Side-chain substitutions in a nanobody against HypA

An exposed β-strand beside a helix poses a mixed chemical problem. The strand offers backbone hydrogen bonds that demand close alignment, the surface between strand and helix is hydrophobic, and the surrounding charged and polar groups need either water or a partner. This was the site presented to a nanobody by HypA from Bacillota, a maturation factor that helps deliver nickel to hydrogenase. Every structure and every verdict on binding here came from computation, with no experimental measurement behind it.

The target sequence was: MHELSLTEKILRLVLEQAGNHKAAKITRIKLVIGDLSGIIPACVEQYFGLIAAGTIAAGAKLEFQRSKAELYCPVCEESFEKRPADFNCPRCGSLAQLTESGRECFVESIEVD

The starting nanobody was: EVQLVESGGGLVQPGGSLRLSCAASGFKFKIYTMSWVRQAPGKGLEWVATISRDGSSGDYVDSVKGRFTISRDNAKKSLYLQMNSLRAEDTAVYYCAADLENIILEDQRTEYRGQGTLVTVSS

The predicted pose of the binder on its target:
């Protein structure tokens, strides 16, 4: 899905977490965004600034970490980082398989006052 | 394809020890919280232990505290359970489980569980 609906989910999750800890303000939100998600962090940041206004998350700093896409080589029995348009094992040249790595998008943690 | 493969189960006498292993593949192991759960014959699933993403802290059900130790090796994508001072009531199928919390994409799979390994504690 697109950055607006994802950003609305982020806001909902962090407000719930802050409420569970009875926090008065959220200062930082650490996010993991997968390489395969198609999500643009700058768009999330813009949308968050708009929708978080009037909440305890207003003004929170968004920190983005990349979840790298990985391939698995069945010959070498090893995983490696996928490069664009490249599905071959760098060690043996065999065709490698996509894994679930790089699809993850989640809130890693929040910081509160 | 995601796989969680448990091993190390078997028959052991009361007071004995076993070390369970769980080999993971197909997902980014290091970002998942990992757990052991077990199912005794004719019983429901019971949570046994959970270990944090970086392996720095573990939590245990009271009945195994002091006897079981959960650990993980993120470089080897492996989860372990060292079981000492085993008792008959520890007899169960033990499952490795992975959980990713706080997901923000609706269609993202958040949980995986293995096929289990049987531990039998008997004279």
């Amino acid at each position: 899905m697109h950055e607006l609906s994802l950003t609305e989910k982020i806001l909902r999750l962090v407000l719930e977490q802050a409420g569970n800890h009875k926090a008065a303000k959220i200062t930082r939100i650490k996010l993991v965004i997968g390489d395969l998600s198609g999500i643009i962090p700058a768009c999330v940041e813009q949308y968050f600034g708009l929708i978080a206004a009037g909440t305890i998350a207003a003004g929170a700093k968004l920190e983005f970490q990349r979840s790298k896409a990985e391939l698995y080589c069945p010959v070498c029995e090893e995983s490696f980082e996928k490069r664009p348009a490249d599905f071959n094992c760098p060690r043996c040249g065999s065709l490698a398989q996509l894994t679930e790595s790089g699809r993850e998008c989640f809130v890693e943690s929040i910081e509160v006052d | 394809e995601v796989q969680l493969v448990e091993s190390g189960g078997g028959l052991v006498q009361p007071g004995g020890s076993l070390r369970l292993s769980c080999a993971a593949s197909g997902f980014k192991f290091k970002i998942y919280t990992m757990s052991w759960v077990r199912q005794a014959p004719g019983k429901g699933l019971e949570w046994v232990a959970t270990i944090s993403r970086d392996g720095s802290s573990g939590d245990y059900v009271d009945s195994v505290k002091g006897r079981f130790t959960i650990s993980r090796d993120n470089a080897k994508k492996s989860l372990y359970l060292q079981m000492n001072s085993l008792r008959a009531e520890d007899t169960a199928v033990y499952y490795c489980a992975a959980d990713l919390e706080n997901i923000i994409l609706e269609d993202q799979r958040t949980e995986y569980r293995g096929q289990g390994t049987l531990v039998t504690v008997s004279s």

Residues are numbered sequentially along each chain, without an antibody numbering scheme. In the starting model, CDR3 lay along the target strand, with the backbones of binder N102 and I104 hydrogen-bonded to those of target V107 and C105. Binder I104 and L105 reached the helix at target L6, while binder I31 and L100 rested against target E104 and F106. CDR1 also met a polar patch around target K68, E70, E100 and S101. This design was the current lead at the outset.

The first mutant combined K28R and I31E in CDR1 and was predicted to be deleterious. Binder K28 had formed a salt bridge with target E70 and hydrogen bonds with target K68 and S101, while I31 had leaned on target E104 and F106. The mutant could not be placed reliably on HypA, so its own contacts were unknown. A carboxylate beside target E104 would plausibly be repelled, although the bulkier arginine may also have contributed.

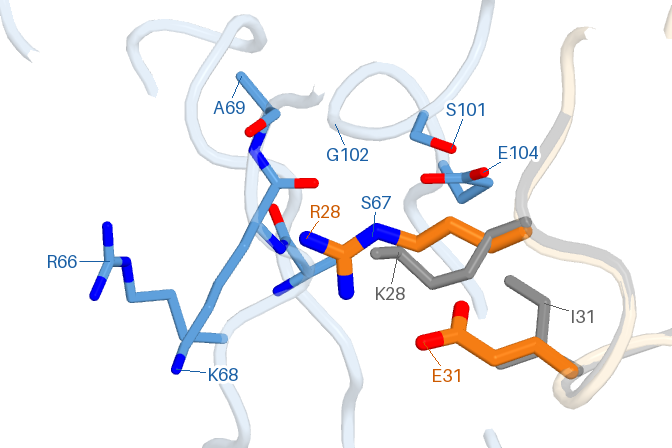
K28R and I31E laid onto the earlier pose near target S67, K68, S101 and E104, with old side chains gray, new ones orange and target residues blue. These views use one predicted model apiece and draw its polar contacts as dashes; some don't hold up in repeat predictions, and the text doesn't count them.

Pairing L100G with I104W in CDR3 was also predicted to be deleterious. Binder L100 had covered target E104 and F106, and I104 had fitted among target L6, K9, I10, C105 and F106. No dependable complex emerged. Glycine removed a hydrophobic side chain and tryptophan may have overfilled the space between helix and strand, so either could have been responsible.

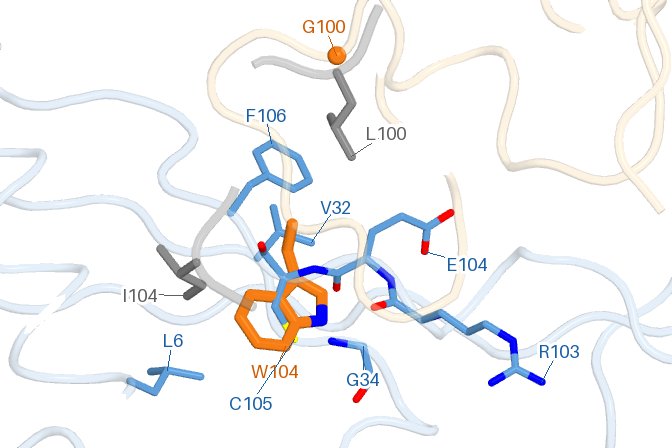
I104W and L100G superimposed on the earlier pose, with target L6, E104, C105 and F106.

L100E, made alone, was predicted to be deleterious. The binding orientation became uncertain once leucine no longer lay against target E104 and F106. The likely difficulty was that glutamate offered less nonpolar surface to the aromatic ring while bringing a negative charge close to another.

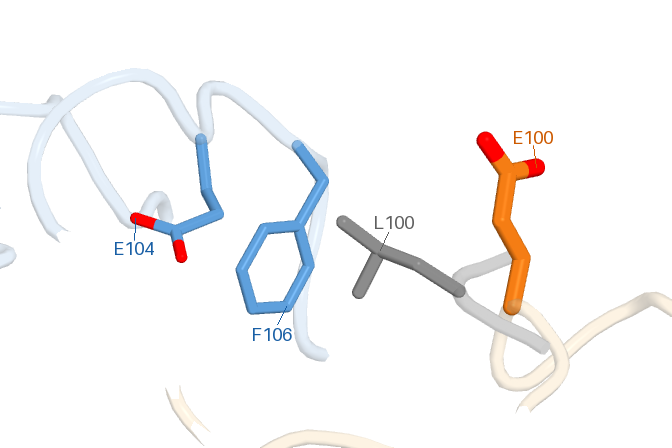
L100E placed on the earlier pose beside target E104 and F106.

The next mutant carried Y32F, I104L and L105Q, and the prediction was deleterious. Binder Y32 in CDR1 had only grazed target E104, whereas I104 and L105 had both packed against target L6 and C105. Altered branching at 104 or a polar amide at 105 could have spoiled that hydrophobic fit, but there was no trustworthy model in which to check.

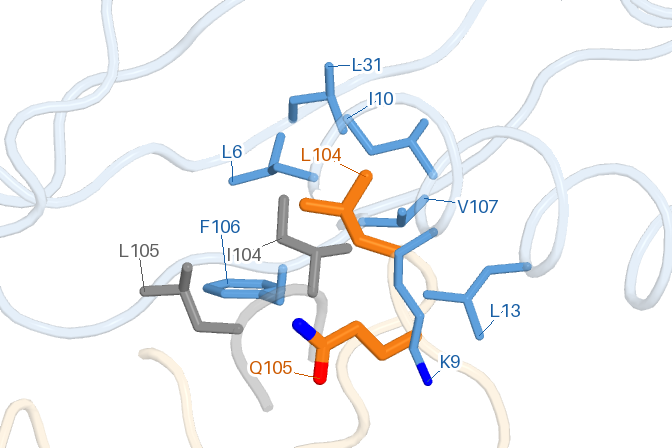
I104L and L105Q overlaid on the earlier pose among target L6, K9, I10, L13 and F106.

The single CDR3 substitution N102Q was predicted to be deleterious. Asparagine had hydrogen-bonded to target Q17 while its backbone paired with target V107, and the glutamine version found no well-defined placement. Since the amide was retained, the extra methylene may have carried it out of reach of a suitable partner. Hydrogen bonds depend on distance and angle, so even a conservative substitution can be costly.

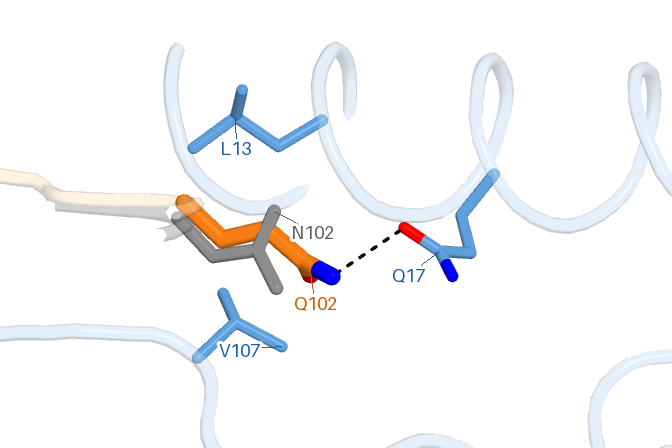
N102Q with target L13, Q17 and V107.

Together, I31N, Y32N and I104Y were predicted to be deleterious. The two CDR1 residues had sat by target E104, with I31 also touching target F106, and binder I104 had bridged helix and strand. The new contacts could not be established. Crowding by tyrosine at 104 was a reasonable suspicion, though this mutant could not separate the three effects.

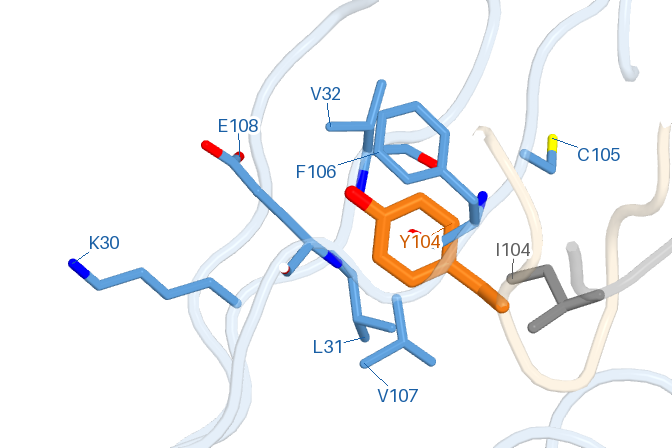
I104Y set onto the earlier pose, with target L31, V32, C105, F106 and V107.

A deleterious prediction followed for K28T, N102G and I103P as a group. Binder K28 and N102 had anchored CDR1 and CDR3 through hydrogen bonds, while I103 had merely brushed target K9, L13, C105 and F106. Both anchoring side chains were shortened or removed as the loop's backbone preferences changed, and with no reliable pose the loss could not be assigned to any one substitution.

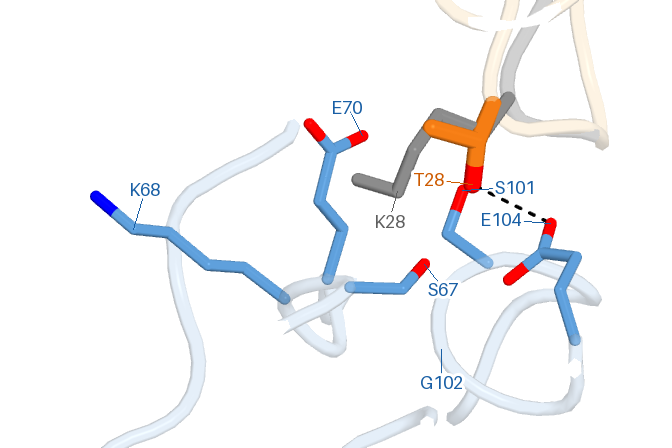
K28T near target S67, K68, E70 and S101.

Three CDR3 substitutions, L100Q, N102F and Q108S, were jointly predicted to be deleterious. In the current lead, L100 and Q108 both touched target E104, Q108 hydrogen-bonded to the backbone of target C105, and N102 engaged target Q17 and V107. The mutant's position on the target was unresolved. A more polar residue at 100 or a shorter reach at 108 might have mattered, but neither was isolated.

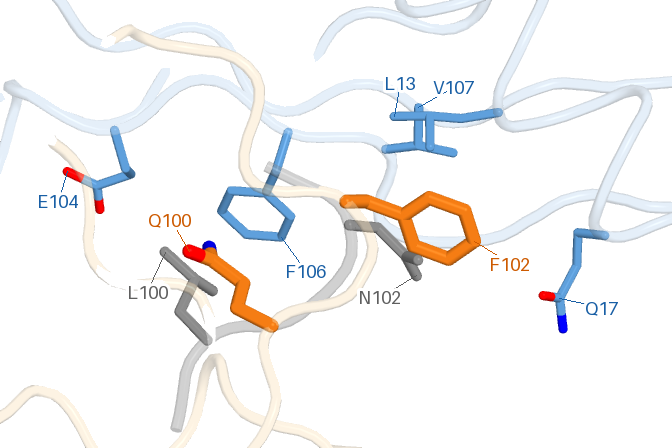
N102F and L100Q with target L13, Q17, E104, F106 and V107.

The combination of G26K, Y32N and I103F was predicted to be deleterious. Binder G26 in CDR1 had made a backbone hydrogen bond with target E100, and the other two residues had been peripheral. Glycine can adopt backbone angles that lysine disfavors, so a change in loop shape was one possibility, although the modelled complex was too uncertain to show it.

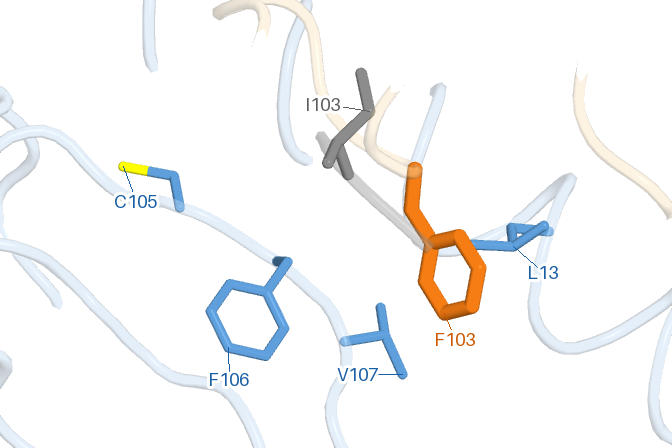
I103F beside target L13, C105, F106 and V107.

I31N with N102F was predicted to be beneficial, and this mutant became the current lead. Binder N31 kept the contact with target F106 and now hydrogen-bonded to target S67 and E104, which an isoleucine side chain cannot do. Binder F102 gave up the hydrogen bond to target Q17 and packed against that residue instead, preserving the backbone pairing with target V107. In CDR2, R53 gained a hydrogen bond to the backbone of target E108. The better polar match at 31 was an attractive explanation, but the credit belonged to the pair. Each substitution had already appeared in a deleterious triple mutant, a reminder of how little a group's result says about its members.

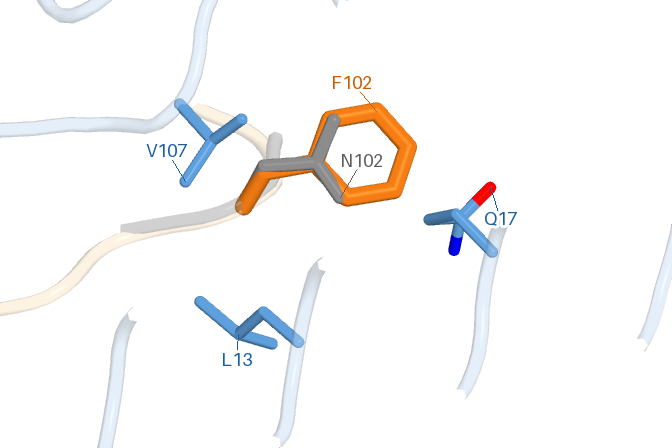
N102F against target L13, Q17 and V107.

On this background, K28S was predicted to be strongly deleterious. Lysine had reached the backbone of target K68 and the carboxylate of target E70 while lying along target S101. With serine, no credible binding mode remained. Its side chain was probably too short to span this patch, although loss of length and loss of charge could not be told apart here.

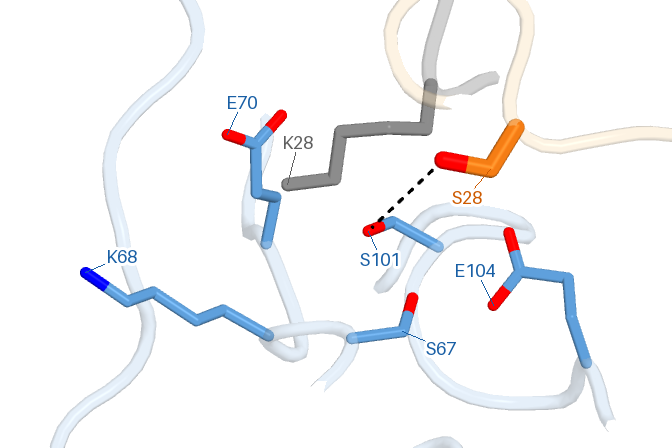
K28S with target S67, K68, E70, S101 and E104.

For I103M, too, the prediction was strongly deleterious. Isoleucine had made only glancing contact with target K9, L13, C105 and F106, yet the methionine mutant could not be positioned with confidence. The contacts did not explain so large an effect. Because this residue sat between two that paired with the target strand, a more flexible, unbranched side chain may have left the loop less well organized.

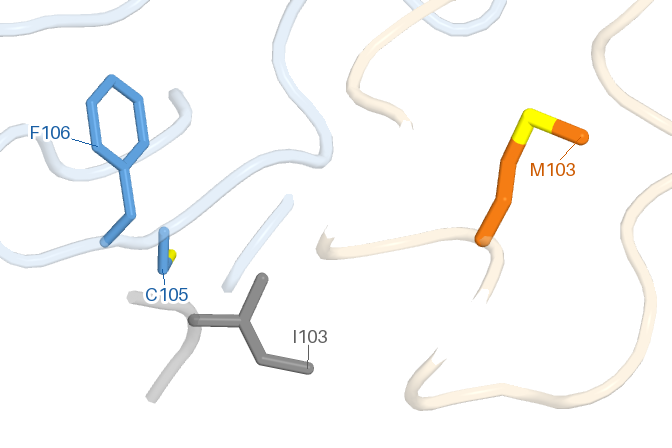
I103M laid onto the earlier pose next to target C105 and F106.

F27I in CDR1 and L100A in CDR3 together were predicted to be strongly deleterious. Binder F27 had scarcely met target E100 and S101, whereas L100 had packed against target E104 and F106. No convincing pose was obtained. Alanine presumably fell short of the surface that leucine covered, and removing the ring at 27 could also have disturbed CDR1 from within.

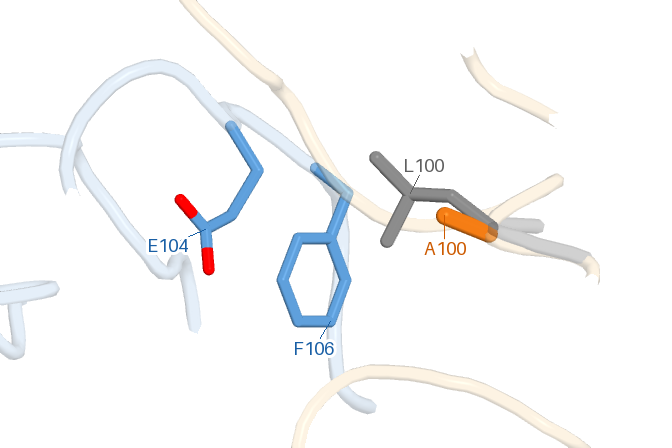
L100A superimposed on the earlier pose by target E104 and F106.

The mutant bearing L100V and Y112I was likewise predicted to be strongly deleterious. Binder Y112, at the end of CDR3, had only skimmed target E100, and the new interface could not be defined. Valine remained hydrophobic but may have lacked leucine's reach toward target F106, though a structural role for the tyrosine could not be excluded.

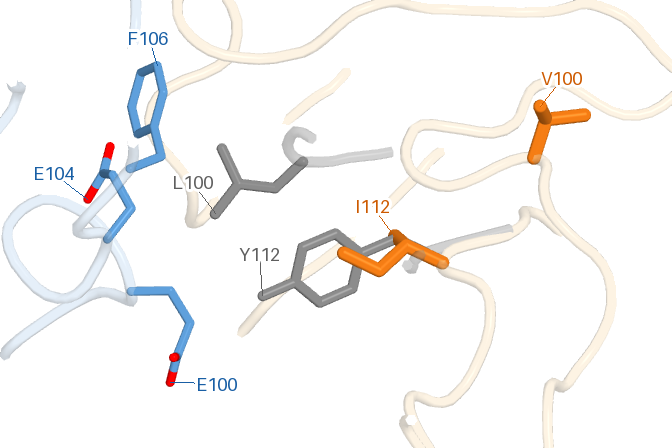
L100V and Y112I overlaid on the earlier pose, with target E100, E104 and F106.

I103P on its own was predicted to be strongly beneficial and was carried into the current lead. Proline touched target K9, L13, C105 and F106 as lightly as isoleucine had, and binder Q108 even lost its packing against target E104, so added contact was not the explanation. Proline restricts backbone rotation and may have held the neighboring residues ready to pair with the target strand. That inference also fitted the poor result with flexible methionine. The earlier triple mutant containing this proline had probably suffered from its other substitutions or its different background.

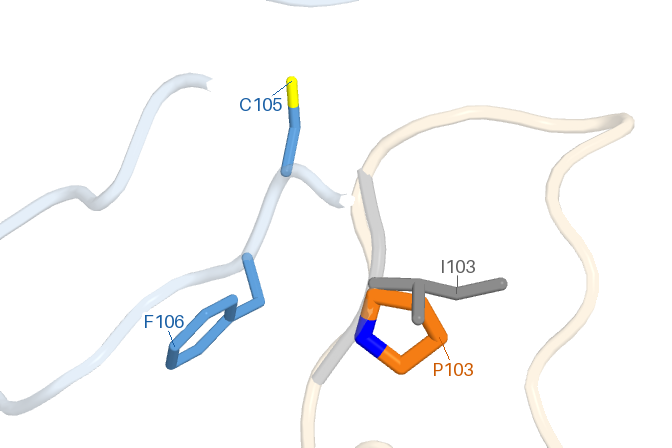
I103P beside target C105 and F106.

L105Y in CDR3 was predicted to be deleterious and was not kept. Leucine had contacted target M1, L6, I39 and C105. Tyrosine retained all but M1, and it added both packing against target S37 and a hydrogen bond to that residue's backbone. The new bond apparently did not repay the cost of fitting a larger, more polar ring onto a largely aliphatic surface.

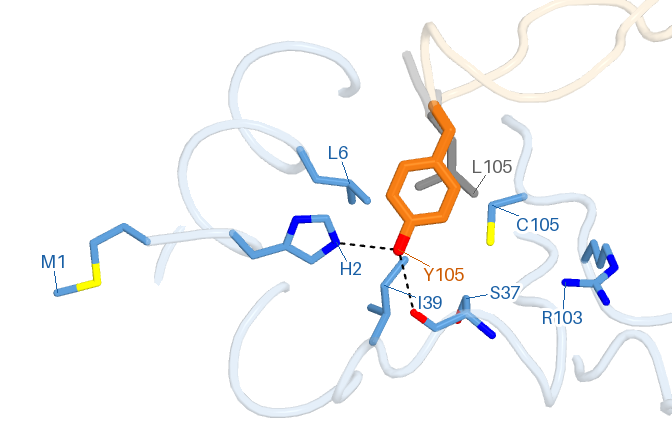
L105Y among target M1, L6, S37, I39 and C105.

K28Q, D99K and F102N in combination were predicted to be beneficial, and all three entered the current lead. Binder Q28 lost the salt bridge to target E70 but kept the hydrogen bond to the backbone of target K68 and the contacts with target S101, suggesting that reach and hydrogen bonding mattered more here than charge. The restored N102 regained target Q17 and made a side-chain hydrogen bond to the backbone of target V107, alongside the main-chain pairing. Position 99 in CDR3 had no persistent target contact before or after, although reversing its charge might have suited this glutamate-rich site at longer range. Elsewhere, the backbone of binder F27 gained a hydrogen bond to target S101, binder R53 exchanged its bond to the backbone of target E108 for a salt bridge with the side chain, and binder L105 lost touch with target M1. No single substitution could claim the gain.

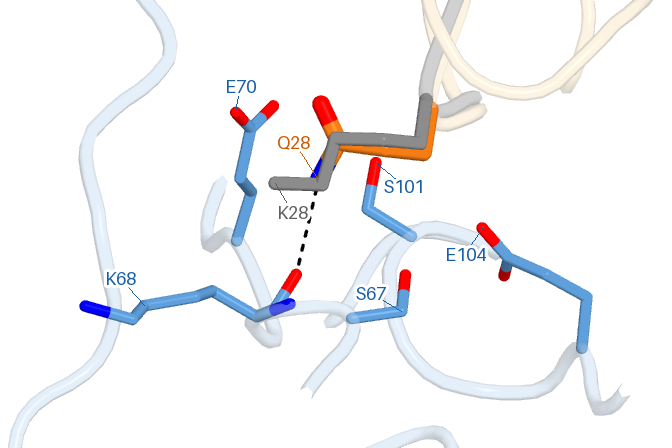
K28Q near target S67, K68, E70, S101 and E104.

N31V in CDR1 was predicted to be deleterious, leaving the current lead unchanged. Valine packed against target E104 and F106 but could not make asparagine's hydrogen bonds to target S67 and E104. The salt bridge from binder R53 to target E108 also disappeared, and new contacts from binder Q28 and Y32 to target E104 did not make up the difference. This isolated substitution supported the view that position 31 was better served by a small amide than by a branched hydrocarbon.

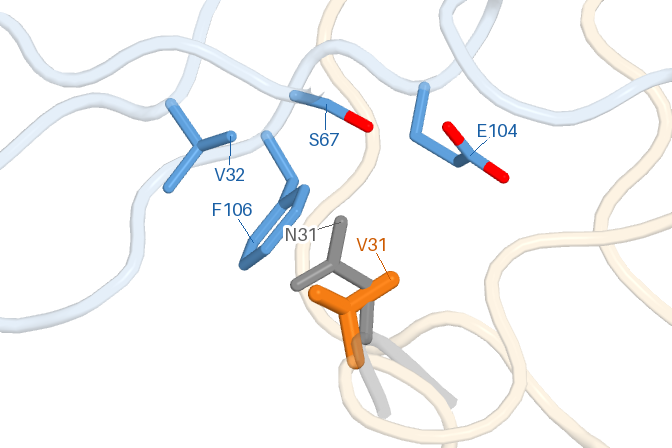
N31V with target V32, S67, E104 and F106.

The best design overall was therefore the one produced by K28Q, D99K and F102N. It differed from the start by K28Q, I31N, D99K and I103P, position 102 having returned to asparagine. It was predicted to be far better than the starting nanobody, and its interface was modelled with confidence.

Its sequence was: EVQLVESGGGLVQPGGSLRLSCAASGFQFKNYTMSWVRQAPGKGLEWVATISRDGSSGDYVDSVKGRFTISRDNAKKSLYLQMNSLRAEDTAVYYCAAKLENPILEDQRTEYRGQGTLVTVSS

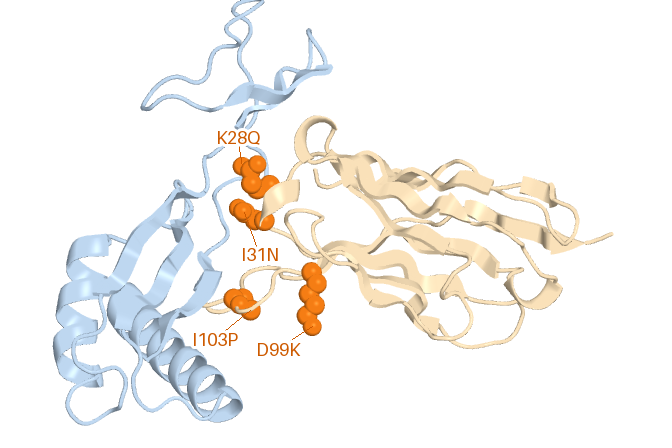
The whole final complex, with the target pale blue, the binder pale orange and the side chains that differ from the start shown as orange spheres.

Taken together, the predictions favored a binder whose CDR3 backbone paired with target C105 and V107, with asparagine at 102 reaching target Q17 and proline at 103 probably steadying the loop. Around that pairing they favored medium-sized aliphatic side chains on the binder: leucine at 100 over target E104 and F106, isoleucine at 104 between helix and strand, and leucine at 105 against target L6 and I39. In CDR1 they favored polar groups of suitable length, with asparagine at 31 for target S67 and E104, and glutamine or lysine at 28 for the backbone of target K68. Backbone hydrogen bonds from binder residues 26 to 28 held the target loop at E100 and S101, while binder R53 and K77 met target E108 and E70, although those two salt bridges were never probed by substitution.

The binder changes to avoid, on the evidence of single substitutions, were an acid at 100, serine at 28, valine at 31, glutamine at 102, methionine at 103 and tyrosine at 105. Smaller residues at 100 and large aromatics at 104 also appeared unfavorable, though only in combination with other changes. In these models HypA preferred a well-ordered loop along its strand, closely fitted hydrocarbon on its hydrophobic surface, and hydrogen-bonding side chains just long enough to reach its polar rim.